Side-chain swaps in a nanobody against a WRKY domain

The target is a WRKY domain-containing protein from flowering plants: MDPGHRISFRARSAVEVIDDGYKWRKYGKKSVKDSPNPRNYYRCSTEGCMVKKRVQRDCEDPSYVITTYDGVHNHLRPGVHLLPPP

The starting binder is a nanobody: EVQLVESGGGLVEAGGSLRLSCVASGLRFGYFGTAWFRQVPGQEREFVSHISASGGSTYYADSVKGRFTISRDNAKNAMYLQMNELKPDDTAVYYCAASLYPFSIELPSGFYQFWGQGTQVTVSS

The two are predicted to dock like this:
Amino acid sequence: MDPGHRISFRARSAVEVIDDGYKWRKYGKKSVKDSPNPRNYYRCSTEGCMVKKRVQRDCEDPSYVITTYDGVHNHLRPGVHLLPPP
Amino acid sequence: EVQLVESGGGLVEAGGSLRLSCVASGLRFGYFGTAWFRQVPGQEREFVSHISASGGSTYYADSVKGRFTISRDNAKNAMYLQMNELKPDDTAVYYCAASLYPFSIELPSGFYQFWGQGTQVTVSS
């Protein structure tokens, strides 16, 4: 795991957890200071993958969701394959 | 082994056009969100354009909107950037990138795990 690899994006979404094609297990929820919206915590369901995801509705515009990833997947999404070597 | 190889860069006069190509091996572009970034020495990589895995959604940085067109050809496993009305400020190394995430929105460069070596575009005034 690369603990220094954290990236975020903000996107308009009616669904709080935006479908990114990976499988996740929720492992926590925390109240956030000065926000009416809690932060939900997920870990990648794939064995051996250490990626975590945090999801929170934006406090200024709740039509937006902020998604933050910690780490980089060591596998592809289900149903996606690399091409064989030539 | 995944490789992304850009081509089509070069020297062009302001107002001119160039078409960049990115050909992939080791992965199928139709499964990945893909993008063009550019970089001027001493600056961070700048987002240029994104095309969704399906090819149904495109997104452009404001600085290139209306002048640049991103496209893909899944049969050739290739992505393209048509650059029209080029300006000196478009001078940069252009990079092809692919993300493990299929999103069809502007994403920071940290979301892209596969990168090409870059191709130089130089726009003379």

The site spans target strands carrying I7, F9 and Y69, loops carrying D20, Y22 and H73, and a tail from L76 to P85. The binder's CDR3 loop covers the strands and nearby loops, while CDR1 follows the tail. Numbering is sequential along each chain. The complexes are models, and every binding outcome is predicted from them rather than measured.

1. What does L100R do in CDR3, where leucine makes only a backbone hydrogen bond to target R77? The ranking hardly moves, so leucine stays. Arginine adds packing against target Y22 and H73 and bonds to the H73 and H75 backbones, while binder Q113 leaves target V72. Extra contacts need not improve a design.

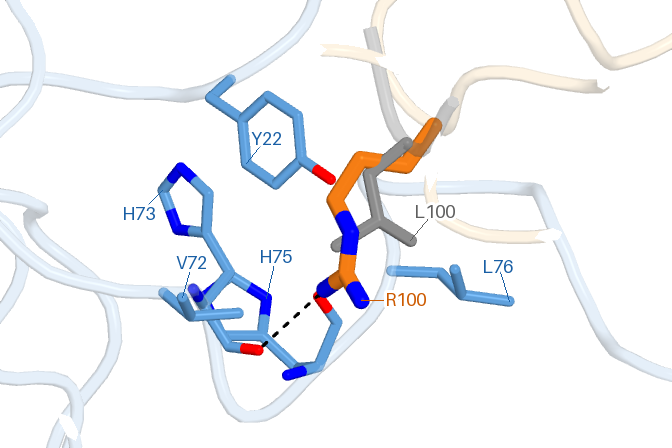
L100R near target Y22, H73 and H75, with the old side chain gray, the new one orange and target residues blue. In every panel, a dashed line is a polar contact in that particular model; only those that persist from model to model count as bonds in the text.

2. How does G26R fare in CDR1, where glycine bonds backbone to backbone with target L83? Predicted affinity increases, and this becomes the working design. Arginine keeps that bond, adds another to the L83 backbone and lies against target L82, P84 and P85. Its long side chain probably covers nonpolar surface that glycine cannot reach.

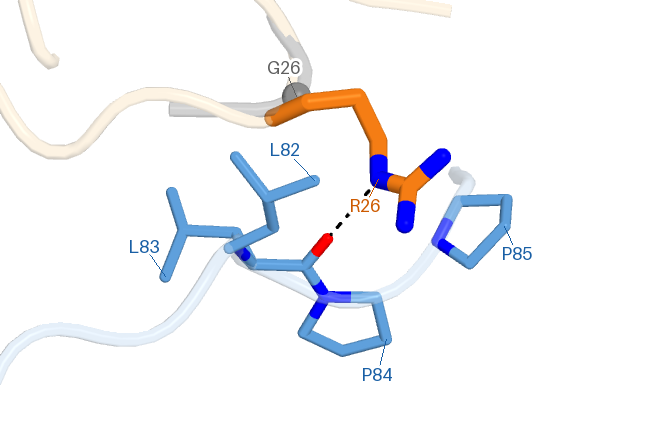
G26R beside target L82, L83, P84 and P85.

3. What follows from L27H/L100T/Y101F/G110R? Binder L27 and G110 graze the target, L100 bonds to target R77, and Y101 sits among target D20, Y22, Y69 and H73, hydrogen-bonding to the last. The predicted loss is large. No reliable pose emerges, and no single swap can be blamed.

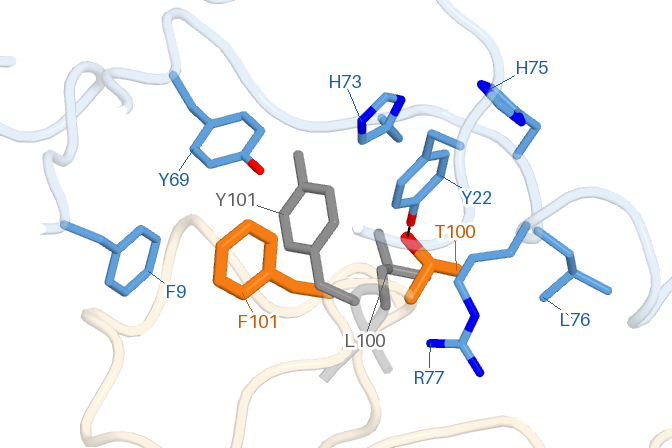
Y101F and L100T with target Y22, Y69, H73 and R77.

4. What about F111Q, replacing a CDR3 ring that rests on target I7, S8, F9 and Y69? The mutant ranks worse. Glutamine retains I7 and bonds to the target backbone at H5 and G71, while binder L107 loses target F9. Polar bonds apparently cannot replace a ring on this largely hydrophobic patch.

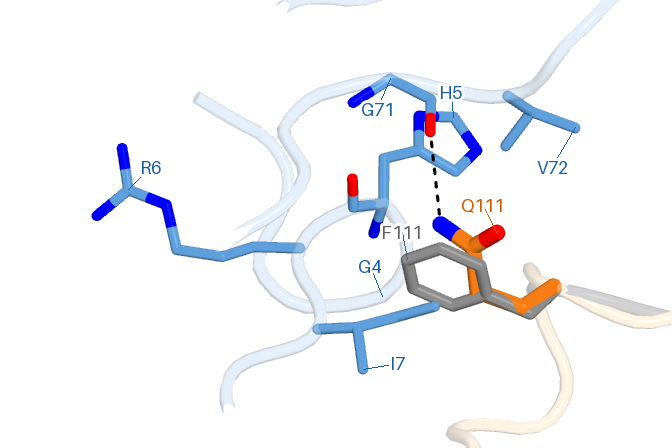
F111Q near target H5, I7 and G71, with the old binder laid onto the new pose.

5. Where does R26G/Y31D/L100F lead? Binder R26 lines the tail, Y31 touches target V80, and the Y31 and L100 backbones bond to target R77. Predicted binding is weaker. Aspartate keeps tyrosine's contacts and phenylalanine meets target H73 through L76, but arginine's side-chain contacts vanish, plausibly contributing to the loss.

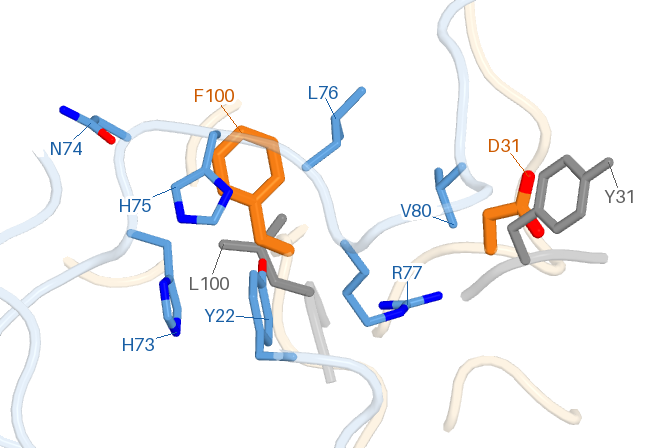
L100F and Y31D with target H73 through R77 and V80.

6. What does G110R do alone, at a CDR3 glycine that skims target H5 and I7? The calculation disfavors it. Arginine finds no lasting partner, and binder L107 slips off target F9. The loop may need glycine's small size or flexibility.

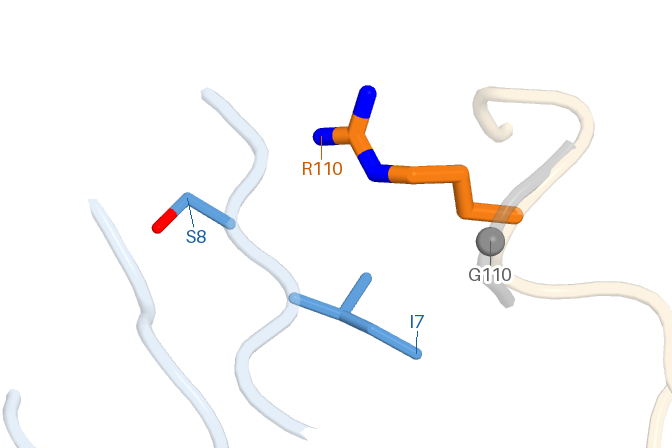
G110R beside target I7 and S8.

7. How does R26G/Y31L/P102A compare? Binder R26 contacts the tail, Y31 meets target V80, and P102 rests against target D20 and R77. It ranks about level and is not kept. Arginine's contacts and the V80 contact at 31 disappear, but alanine gains a backbone bond to target D20. The other swaps seem to offset losing arginine.

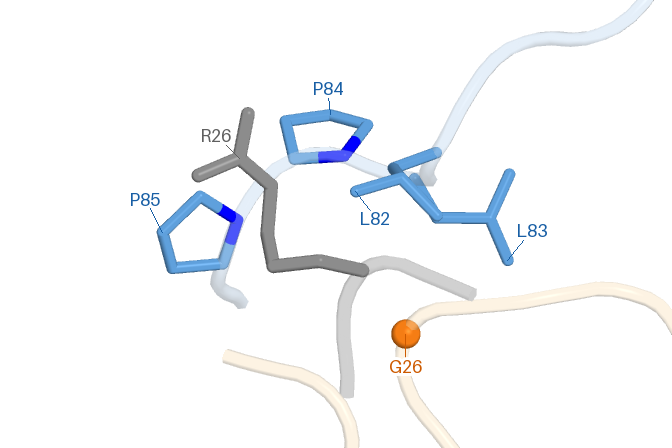
R26G beside target L82 through P85.

8. What happens with Y101F alone, removing the hydroxyl from the tyrosine bonded to target H73? Predicted affinity decreases. The ring keeps target Y69 but loses D20, Y22 and H73, and binder F111 loses target S8 and F9. The hydroxyl probably helps anchor CDR3 in this partly polar pocket.

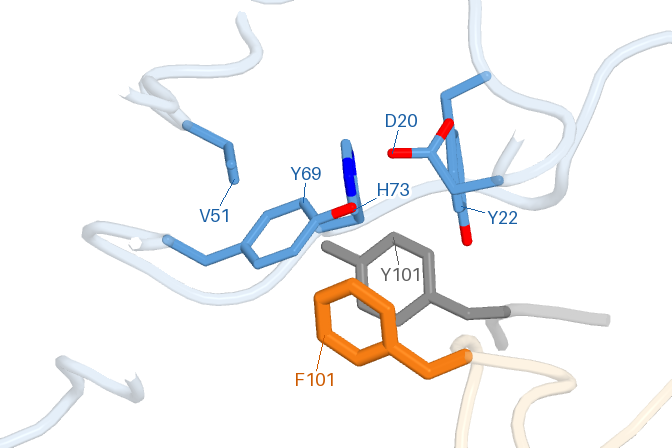
Y101F among target D20, Y22, Y69 and H73.

9. What comes of L100I/P102A, where both old residues meet target R77 and proline also touches D20? The pair is favored by the calculation and joins the working design. Isoleucine nestles against target Y22, H73 and L76. Alanine has the backbone NH that proline lacks and bonds to the target D20 backbone. Either change, or both, could explain the gain.

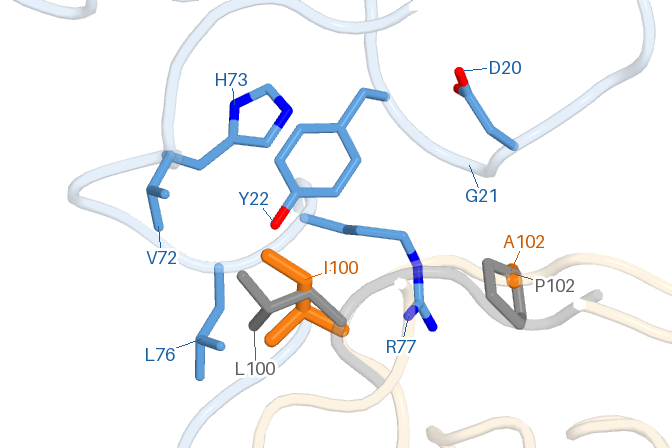
L100I and P102A with target D20, Y22, H73, L76 and R77.

10. And Y31D/I100T/A102P, which alters those same positions and the tyrosine on target V80? This ranks worse. Aspartate preserves tyrosine's contacts, threonine bonds to target Y22 but gives up isoleucine's packing, and proline forfeits the D20 bond. The CDR3 changes are the likelier cause.

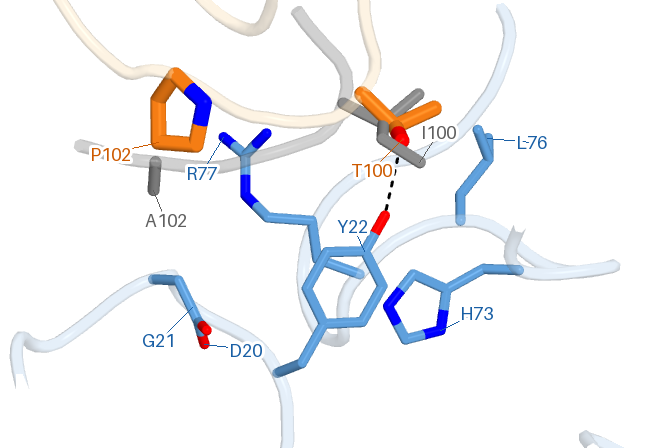
I100T and A102P with target D20, Y22, H73 and L76.

11. How does F32L/A102Q/F111Y turn out? Binder F32 touches target L76 and V80, A102 bonds to target D20, and F111 covers the strands. Predicted binding is far weaker, with no dependable pose. Disturbing several parts of the interface together may be too much, but there are no contacts to confirm this.

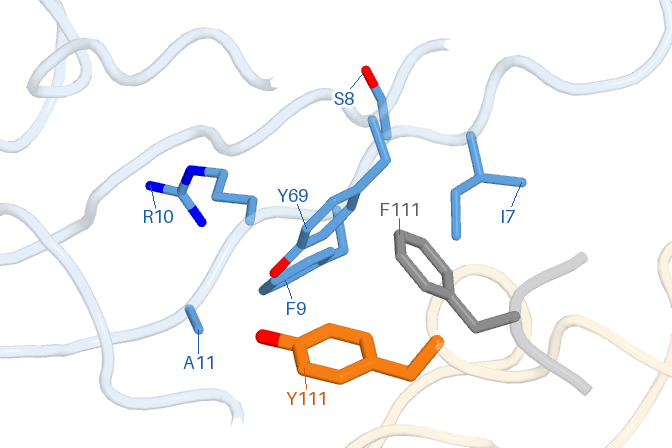
F111Y with target I7, S8, F9 and Y69.

12. What is the effect of G55D/F103L/I105L? In CDR2, G55 has no steady partner, while binder F103 touches target F9, I18, D20 and Y69, and I105 touches F9. The result is a predicted gain, and all three carry forward. Both leucines meet F9, L103 also keeps D20, and aspartate stays unengaged. These reduced contacts do not explain the improvement.

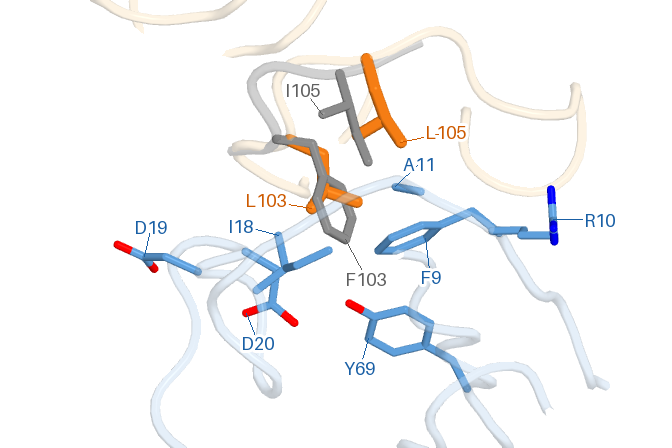
F103L and I105L near target F9, I18, D20 and Y69.

13. What does Y101F/L103V/G110T bring, given binder Y101's bond to target H73, L103's contact with target F9 and D20, and G110's brush with target I7? Predicted affinity falls. Threonine settles against I7 and phenylalanine keeps the ring's packing, but the H73 bond is gone and valine misses F9. This again suggests that the hydroxyl matters.

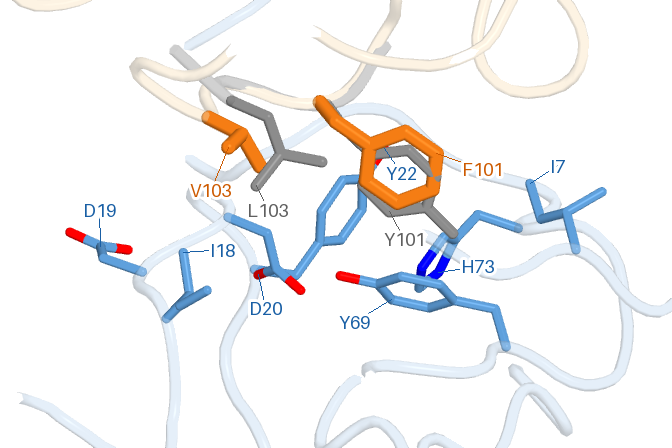
Y101F and L103V with target D20, Y22, Y69 and H73.

14. How does F32Y/I100V/L103M rank? Binder F32 and I100 share target L76, I100 also meets target Y22 and H73, and L103 spans target F9 and D20. It comes out worse. Methionine adds target Y69, but tyrosine and valine both lose L76, and valine loses H73. Thinner packing there may be responsible.

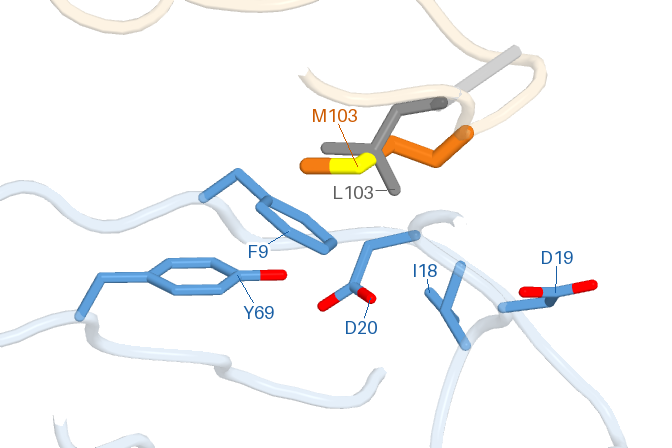
L103M near target F9, D20 and Y69.

15. What about R28I/L103K/G110M, where the old residues lie by target L83, F9 and I7, respectively? The calculation strongly disfavors it and gives no trustworthy pose. A charge beside F9 could be costly, even with target D20 nearby, but lysine is not tested alone.

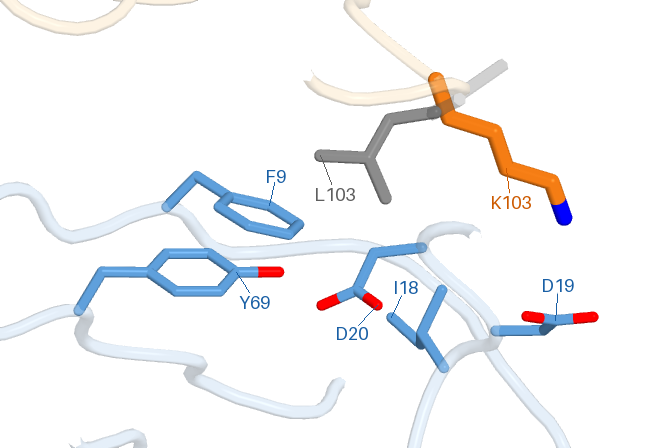
L103K with target F9, I18 and D20.

16. Does R28L, at the CDR1 arginine resting on target L83, change the ranking? Predicted binding is essentially unchanged, and arginine stays. Leucine makes the same contact, suggesting that it depends on the carbon chain more than the charge.

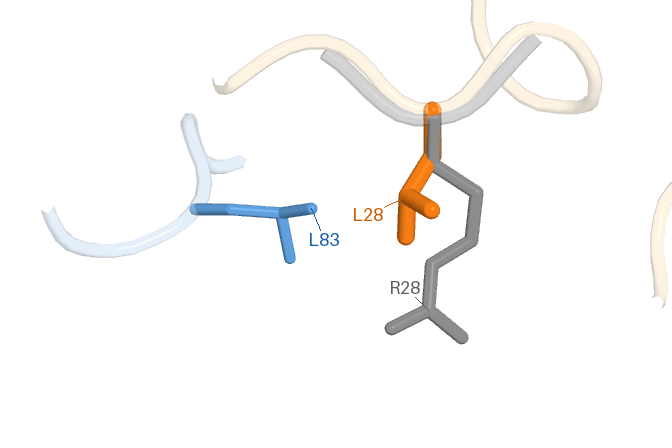
R28L beside target L83.

17. Where does L103M/P108Y/G110I land? Binder L103 touches target F9 and D20, while P108 and G110 only skim the strand from target I7 to F9. It ranks far worse. The new residues add target Y69, F9, and H5 and I7, respectively, but binder L105 and L107 both lose F9. Added bulk may distort CDR3.

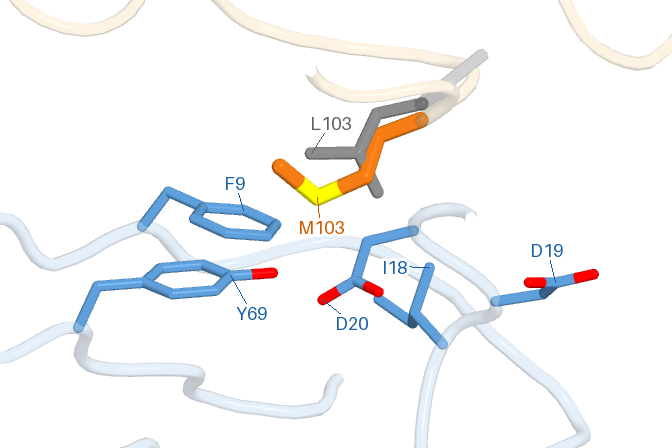
L103M among target F9, I18, D20 and Y69.

18. What results from R26P/A102R/L107F/G110Y? Binder R26 and A102 bond to target L83 and D20, respectively, L107 rests on target F9, and G110 grazes target I7. Predicted affinity drops sharply, and the pose is uncertain. Proline cannot donate a backbone hydrogen bond and the other swaps add bulk, so several causes are possible.

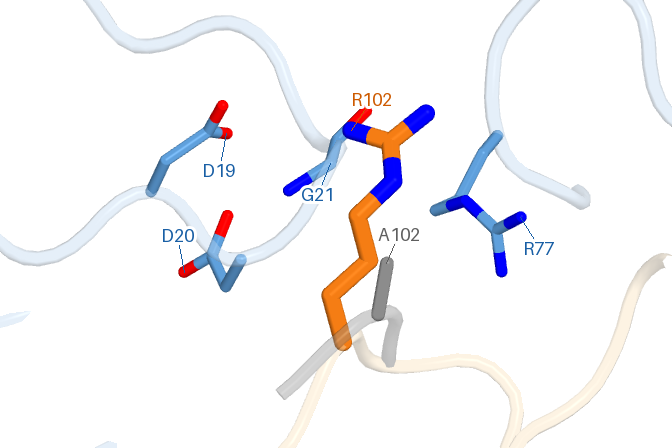
A102R near target D20 and R77, with the mutant laid onto the earlier design's pose.

19. How does Y31L/G33P/A53E/S54G fare, when of these CDR1 and CDR2 residues only Y31 has steady partners, target R77 and V80? Predicted binding is stronger, and the swaps are kept. Leucine retains the R77 backbone bond but loses V80, P33 and E53 just brush R77, and G54 stays unengaged. The contacts give no clear explanation, though proline might stiffen CDR1 and glutamate might attract R77.

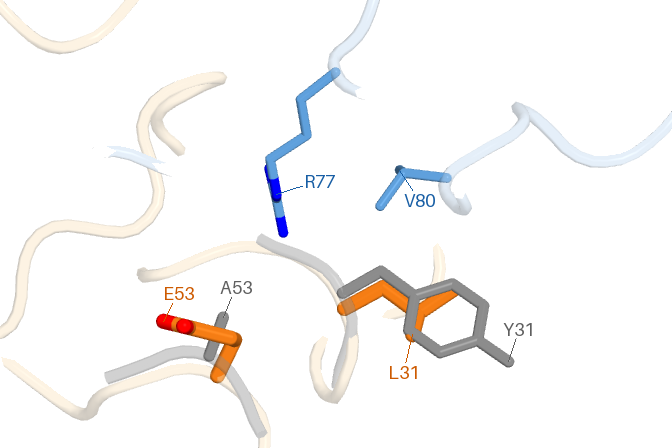
Y31L and A53E with target R77 and V80.

That mutant is the best overall. It carries G26R/Y31L/G33P/A53E/S54G/G55D/L100I/P102A/F103L/I105L, ranks far better than the start and has a confidently modeled interface.

Its sequence is: EVQLVESGGGLVEAGGSLRLSCVASRLRFGLFPTAWFRQVPGQEREFVSHISEGDGSTYYADSVKGRFTISRDNAKNAMYLQMNELKPDDTAVYYCAASIYALSLELPSGFYQFWGQGTQVTVSS

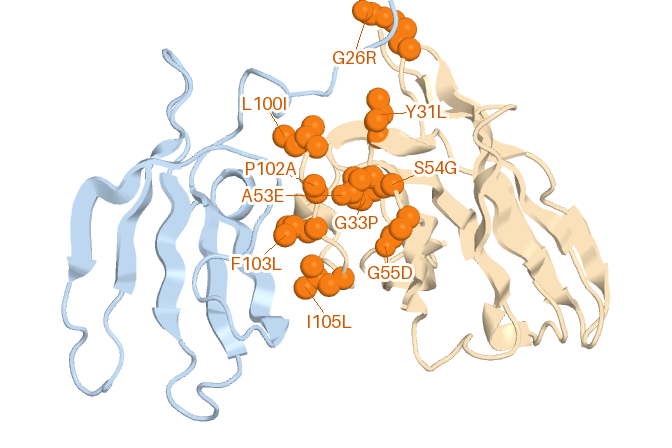
The final complex, with the target pale blue, the binder pale orange and side chains that differ from the start as orange spheres.

The predictions favor a binder that combines hydrophobic packing with a few well-placed hydrogen bonds. Single swaps give the firmest evidence: tyrosine at 101 bonding to target H73, phenylalanine at 111 covering target I7, F9 and Y69, and arginine at 26 reaching along the tail.

Combined swaps support isoleucine at 100 against target Y22, H73 and L76, with alanine at 102 offering its backbone to target D20. The favored design also gathers leucines 103, 105 and 107 around target F9 and keeps binder F32 against target L76 and V80. Binder positions 28 and 31 appear more tolerant.

The calculations argue against removing the hydroxyl at 101, trading the ring at 111 for a polar amide, or enlarging glycine 110. Every mutant replacing that glycine ranks worse, although only arginine is tested alone. Contacts gained at one position are best weighed against those lost across the rest of the loop.